Student: The target is CTP pyrophosphohydrolase, with this sequence: MTEDTRIRMKFKPKRIFQMRVAGIAFRDGHVLVHRATHEKFWSFPGGRAEMGEQSQETLAREMVEELGVEAKVGRLLWVVENFFHYEGKDWHELGFYYLMELPEIFPFHEENIVHRMQDGKHPLEFRWARATTESLTQLDIPPYFIAGQIENLPASVQHVVWDDRNLDDK

The starting antibody Fv has these heavy (HC) and light (LC) chains: VH: EVQLVQSGAEVKKPGSSVKVSCKASGYTFTSYFMSWVRQAPGQGLEWMGEINLYDGFTYYAQKFQGRVTITADESTSTAYMELSSLRSEDTAVYYCARESTENIALDYWGQGTLVTVSS VL: NFMLTQPHSVSESPGKTVTISCTRSSGSILLAIIQWYQQRPGSAPTTVIYRNTNRPSGVPDRFSGSIDSSSNSASLTISGLKTEDEADYYCQSSRSYQNLYVFGGGTKLTVL

Structure prediction before any mutation:
Amino acid sequence: MTEDTRIRMKFKPKRIFQMRVAGIAFRDGHVLVHRATHEKFWSFPGGRAEMGEQSQETLAREMVEELGVEAKVGRLLWVVENFFHYEGKDWHELGFYYLMELPEIFPFHEENIVHRMQDGKHPLEFRWARATTESLTQLDIPPYFIAGQIENLPASVQHVVWDDRNLDDK
Amino acid sequence: EVQLVQSGAEVKKPGSSVKVSCKASGYTFTSYFMSWVRQAPGQGLEWMGEINLYDGFTYYAQKFQGRVTITADESTSTAYMELSSLRSEDTAVYYCARESTENIALDYWGQGTLVTVSS
Amino acid sequence: NFMLTQPHSVSESPGKTVTISCTRSSGSILLAIIQWYQQRPGSAPTTVIYRNTNRPSGVPDRFSGSIDSSSNSASLTISGLKTEDEADYYCQSSRSYQNLYVFGGGTKLTVL
């Protein structure tokens, strides 16, 4: 029996901390996004970090597991303290967002789902979305500040505090 | 063919509760959300809440928090909405509506259930 | 919490074009995902636009949706108006993955 080393801690009442690492891959004016088919929103591909794992290693491992390819992990764009309400729980997430490159053999289509896989019990689907503020906003991609920066990426890593628990009040 | 068939009209007294059913057919029940929307006479549409039938999580509009309960029975493909502590302003047609996770639109609606709250 | 404001009524002649606005009261319309519903008297609503601009199968291409960030609004445009288009129209915004919804107040379209 293998111990679960994924960095997710649960606290009463219904509070969760996790560390997540995700990648921003550009191709032909598009970025790669995925969705669990039971959810309404899209997100950048990635997953939970494991104990003892550096965040670049997390991203590379997740891309092999999810896409079957070796991603080239680039520079760190954002370190995000992310606060949101999801599935009846309050989430506190430490997120690392890397620029990454996928091999040319990974498929590209402007509109179609390019890849599907099973992540545990959840089917995931992947597509390329136009790399514009408008397009990413329409896909409901948290954290929402990224859509505003996708056309002009930061020159150096930014630390961002994002709290969407009161987003509608703004 | 997708169908949502709701229970019949009800007349209720203030302070009581009502439970409206919505039986789904023609699709995989657990692959969609089910929303509840009401419409008072001569008024607009008002979202009450929904259930994600994949995982059973419920979401409620703040106005109805504490008075509305949305449930489902997977074995009968039936969703339920219960509204408690009824008032005369709760007189409305109550709709169930299916929502796909991809389109995030209420693509099929039940026929509506009139609930009349009168003393 | 935000509101979606629609004109109470609009009217136009058959064959002409009408635009129904949906203005977001706080926060950017670019953060919204807008649906449009048509409701004829005595009937349940039906979807005519989803995700800002898309038409469900069976909805004529004379129905179109758009977003305008400068006015912080969404619009439903119906060209080539037909008498059967006379109905109430509601915009609706989905909030992010928190599954909260807001309907506009509705617009009565009269085709004269």

Tutor: All the structures and binding outcomes here are predicted by a model, and none is measured in an assay.

Student: Numbering each chain sequentially, what does HC Y54E do?

Tutor: It is predicted to impair binding severely. In CDR-H2, the tyrosine lies against target H38 and H122 and hydrogen bonds to H122 and the K121 backbone. The mutant cannot be placed reliably, but glutamate probably lacks the ring surface these histidines favor.

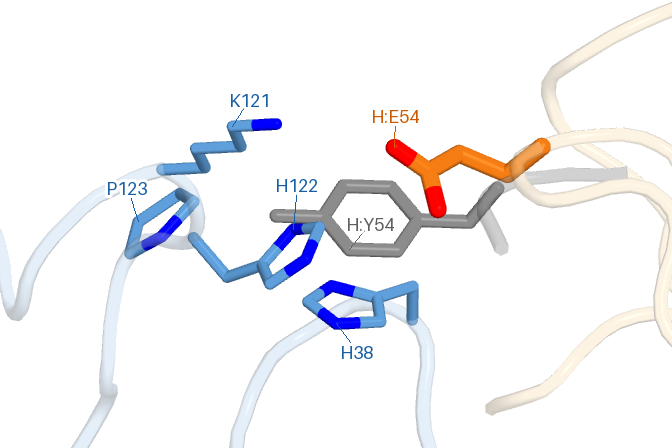
HC Y54E near target H38, K121, H122 and P123, with the old side chain gray, the new one orange and target residues blue. Only one of the repeated predictions is pictured each time, with dashes for its possible hydrogen bonds; a bond that most other predictions lack is treated as absent in the text.

Student: What about HC T101W?

Tutor: Predicted affinity is far lower than for the start. This CDR-H3 threonine hydrogen bonds to target R35 and the T37 backbone while fitting against H38, E39 and K40. No dependable structure emerges with tryptophan, which is probably too bulky for this snug, polar spot.

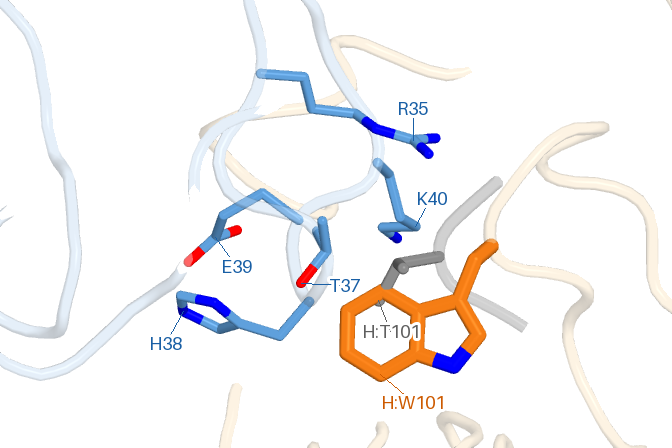
HC T101W with target R35, T37, H38, E39 and K40.

Student: And LC R95Q?

Tutor: It ranks far below the start. The CDR-L3 arginine only grazes target D140 and D168, and the mutant's placement is uncertain, so contacts explain little. Losing a positive charge near these acidic residues may be the cost.

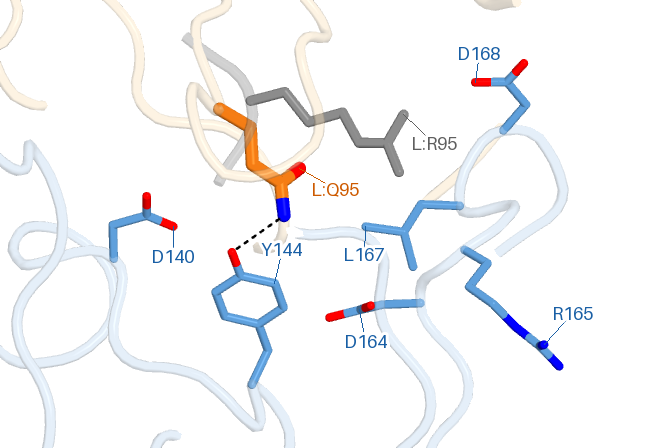
LC R95Q with target residues including D140, D164 and D168.

Student: How does HC F57K fare?

Tutor: It is predicted to be deleterious, so the start remains the running best. The CDR-H2 phenylalanine rests against target E87. Lysine could in principle pair with that glutamate, but the model finds no convincing arrangement. The ring's packing may be worth more than an opposite charge.

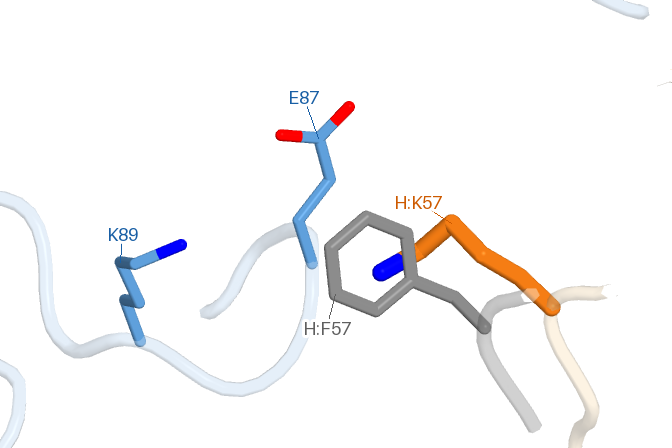
HC F57K beside target E87 and K89.

Student: What happens with LC Y101K?

Tutor: This mutation is predicted to improve binding and is carried forward. Locally that is puzzling, since the CDR-L3 tyrosine's hydrogen bond to target K40 gives way to two neighboring positive charges. Elsewhere, LC R95 gains a salt bridge with target D164, and the LC S96 backbone gains a hydrogen bond to target D140. Those gains may outweigh the repulsion.

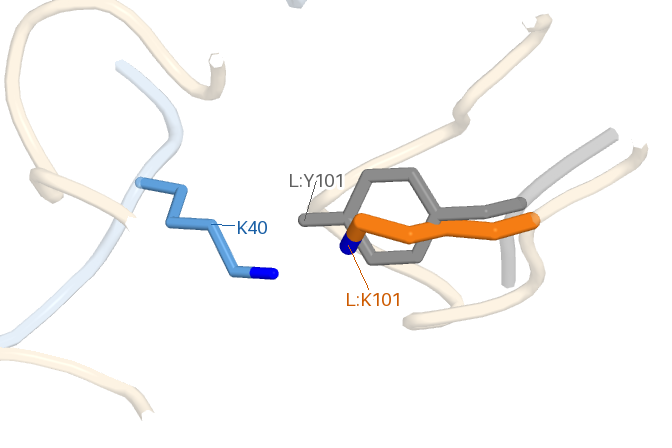
LC Y101K next to target K40.

Student: On that background, what does LC R51H do?

Tutor: It is far inferior by the score. In the running best, this CDR-L2 arginine hydrogen bonds to the backbones of target K40 and Q138, whereas histidine keeps only the Q138 bond. LC I33 also loses its contact with target Q138, and LC R95 its salt bridge with target D164. Arginine's reach and charge may help seat the light chain.

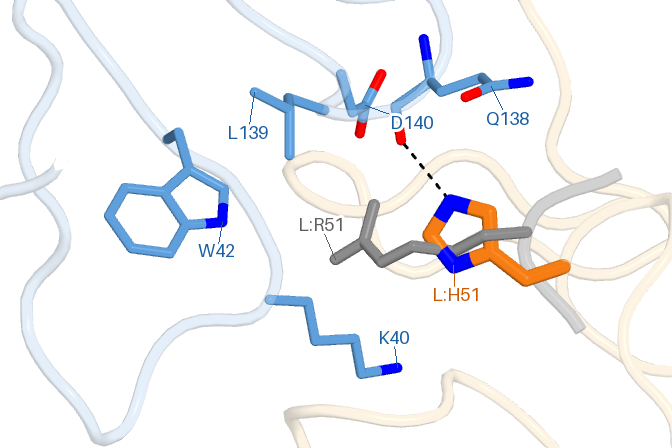
LC R51H with target K40, W42, Q138, L139 and D140.

Student: How about LC Q98I?

Tutor: It is predicted to be neutral, so glutamine stays. This CDR-L3 residue brushes target H85 and D164, and isoleucine similarly skims H85 and D168. Neither seems engaged enough for polarity to matter.

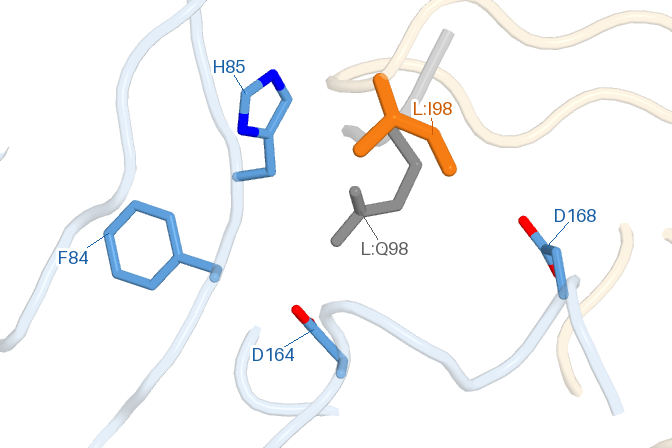
LC Q98I near target F84, H85, D164 and D168.

Student: And LC L31Y?

Tutor: Predicted affinity is higher, making this mutant the running best. The CDR-L1 leucine contacts target Y144, while tyrosine extends across Y144, W162 and L167. The larger ring plausibly covers this hydrophobic patch more fully. In addition, LC S26 gains a hydrogen bond to the target D168 backbone, and LC Q98 settles against target H85.

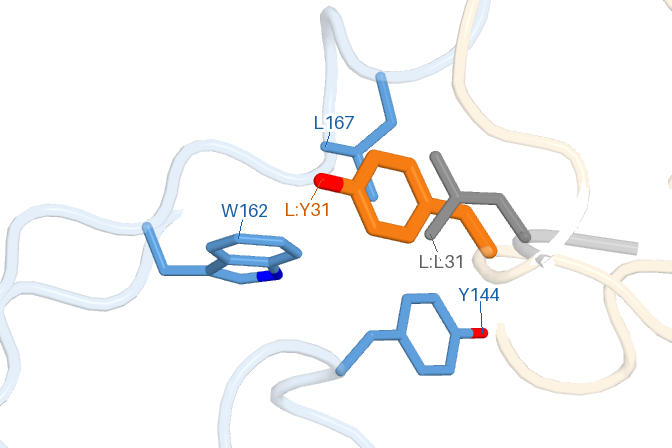
LC L31Y with target Y144, W162 and L167.

Student: What about its neighbor, LC A32G?

Tutor: It is predicted to be beneficial and joins the running best. Alanine has no steady target contact, and glycine only just reaches target D140 and Y144. Some contacts even disappear: HC Y54 with the target K121 backbone, LC R95 with target D164, and LC Y97 with target F84. The contacts don't explain the gain, though glycine might let CDR-L1 adopt a more comfortable shape.

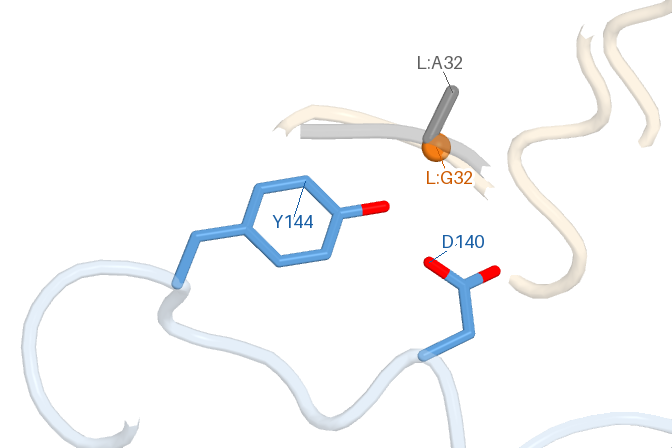
LC A32G near target D140 and Y144.

Student: What does HC E102M do?

Tutor: Predicted affinity is about the same, and it is not kept. The CDR-H3 glutamate makes marginal contact with target R35, while methionine lies against R35 and W42. The added packing may merely offset the loss of a favorable charge near that arginine.

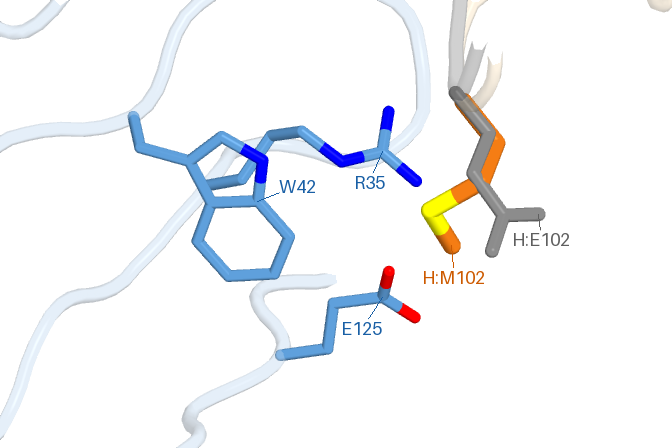
HC E102M with target R35, W42 and E125.

Student: How does LC Y97R compare?

Tutor: It ranks about level with the running best, so tyrosine stays. From CDR-L3, tyrosine contacts target F41, P142, Y144 and D164 and hydrogen bonds to D164. Arginine runs along target F41, F84, Y86 and P142 and forms a salt bridge with D164. Both combine packing with a polar tip, which may make them interchangeable. Meanwhile, HC E102 gains a salt bridge with target R35 but approaches the like charge of target E125.

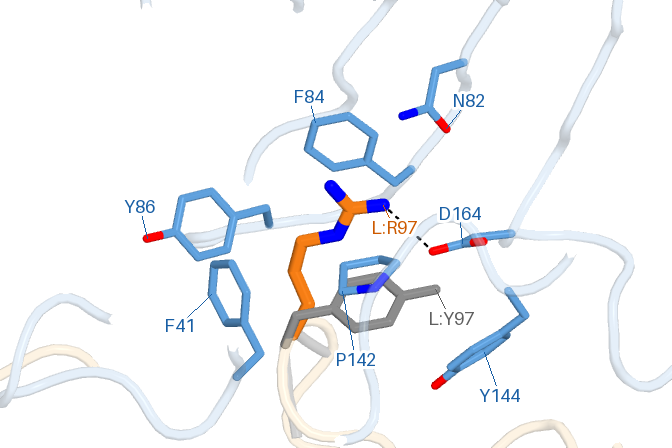
LC Y97R among target residues including F41, F84, Y86, P142 and D164.

Student: And LC S94M?

Tutor: The predicted effect is neutral, and serine is retained. This CDR-L3 serine scarcely meets target D140. Methionine reaches target K40, and HC Y54 regains its hydrogen bond to the target K121 backbone, yet these extra contacts bring no evident advantage.

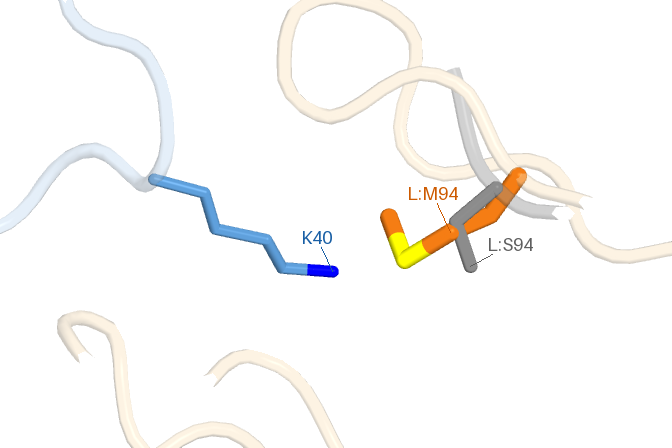
LC S94M beside target K40.

Student: What about LC S26G?

Tutor: It is neither superior nor inferior by the score, so the running best stands. The CDR-L1 serine's hydrogen bond to the target D168 backbone gives way to glancing contacts with target L167 through K170. That bond, near the end of the target chain, appears dispensable.

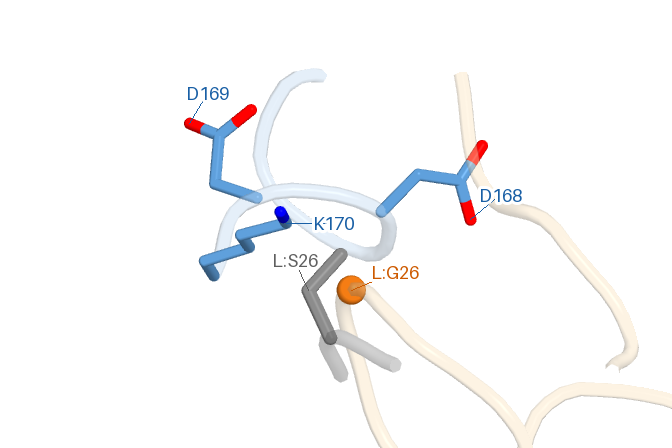
LC S26G near target D168, D169 and K170.

Student: What happens with LC S94V?

Tutor: Predicted affinity is essentially unchanged, and serine again stays. Valine, like serine, only brushes target D140. Together with the methionine result, this suggests that the position has spare room and contributes little.

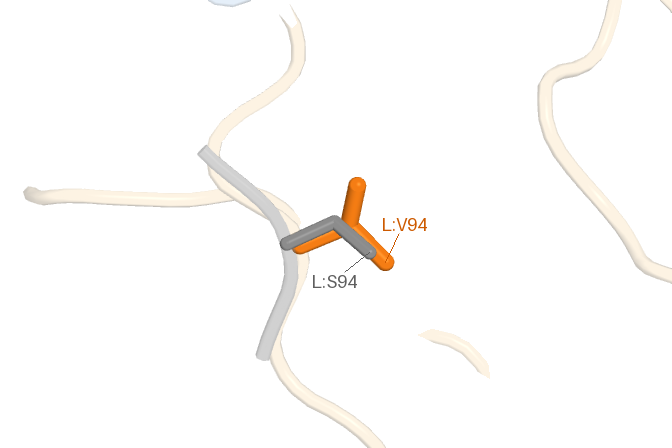
LC S94V, with no target residue close enough to be drawn.

Student: And LC Y31N?

Tutor: It is predicted to impair binding, so tyrosine remains. Asparagine still contacts target Y144 and L167 but loses W162. Leucine also misses W162, which supports the inference that spanning the whole patch gives tyrosine its advantage.

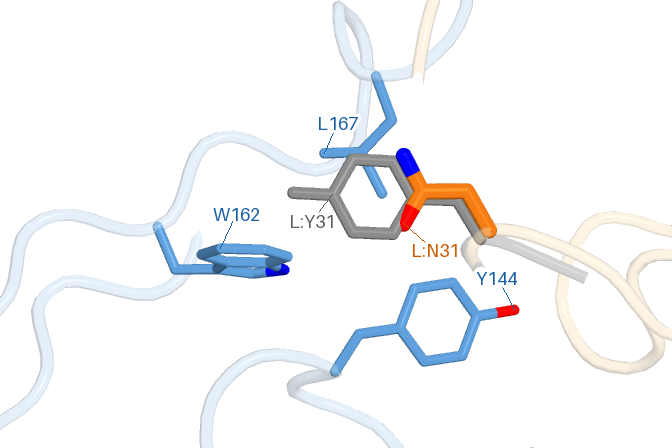
LC Y31N with target Y144, W162 and L167.

Student: Which design ranks highest overall?

Tutor: The one carrying LC L31Y, A32G and Y101K. It ranks far above the start, and its interface is predicted with confidence. Its sequence is: VH: EVQLVQSGAEVKKPGSSVKVSCKASGYTFTSYFMSWVRQAPGQGLEWMGEINLYDGFTYYAQKFQGRVTITADESTSTAYMELSSLRSEDTAVYYCARESTENIALDYWGQGTLVTVSS VL: NFMLTQPHSVSESPGKTVTISCTRSSGSILYGIIQWYQQRPGSAPTTVIYRNTNRPSGVPDRFSGSIDSSSNSASLTISGLKTEDEADYYCQSSRSYQNLKVFGGGTKLTVL

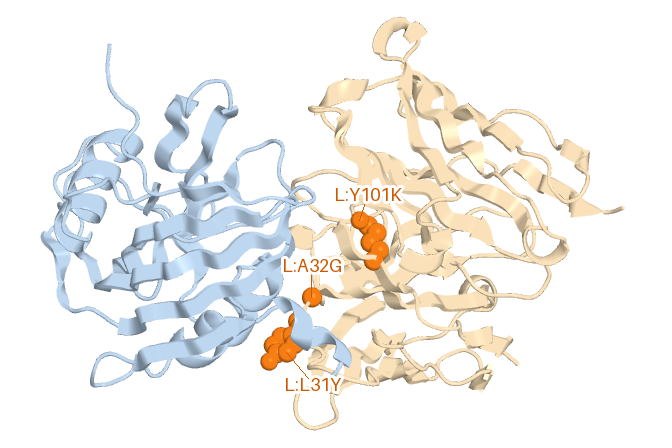
The whole final complex, with the target pale blue, the binder pale orange and the side chains that differ from the start as orange spheres.

Student: What does this target want from a binder?

Tutor: The predictions favor surrounding target K40 with salt bridges from HC E50 and E99 and packing from HC F33 and I104, although no mutant tests those positions. Nearby, they favor a small polar residue at HC 101, an aromatic ring at HC 54 against target H38 and H122, and phenylalanine over lysine at HC 57.

On the light chain, they favor a large aromatic at LC 31 across target Y144, W162 and L167, with glycine at LC 32. Arginine suits LC 51, beside the target Q138 backbone, and LC 95, which pairs with target D168 in the final design. Lysine is preferred to tyrosine at LC 101, perhaps indirectly. LC 97 accepts tyrosine or arginine, each reaching target D164, and LC 26, LC 94, LC 98 and HC 102 tolerate the mutations tried.

The predictions argue against great bulk at HC 101, trading the HC 54 or 57 rings for charges, shrinking LC 31, or replacing the arginines at LC 51 and 95 with shorter, largely uncharged side chains.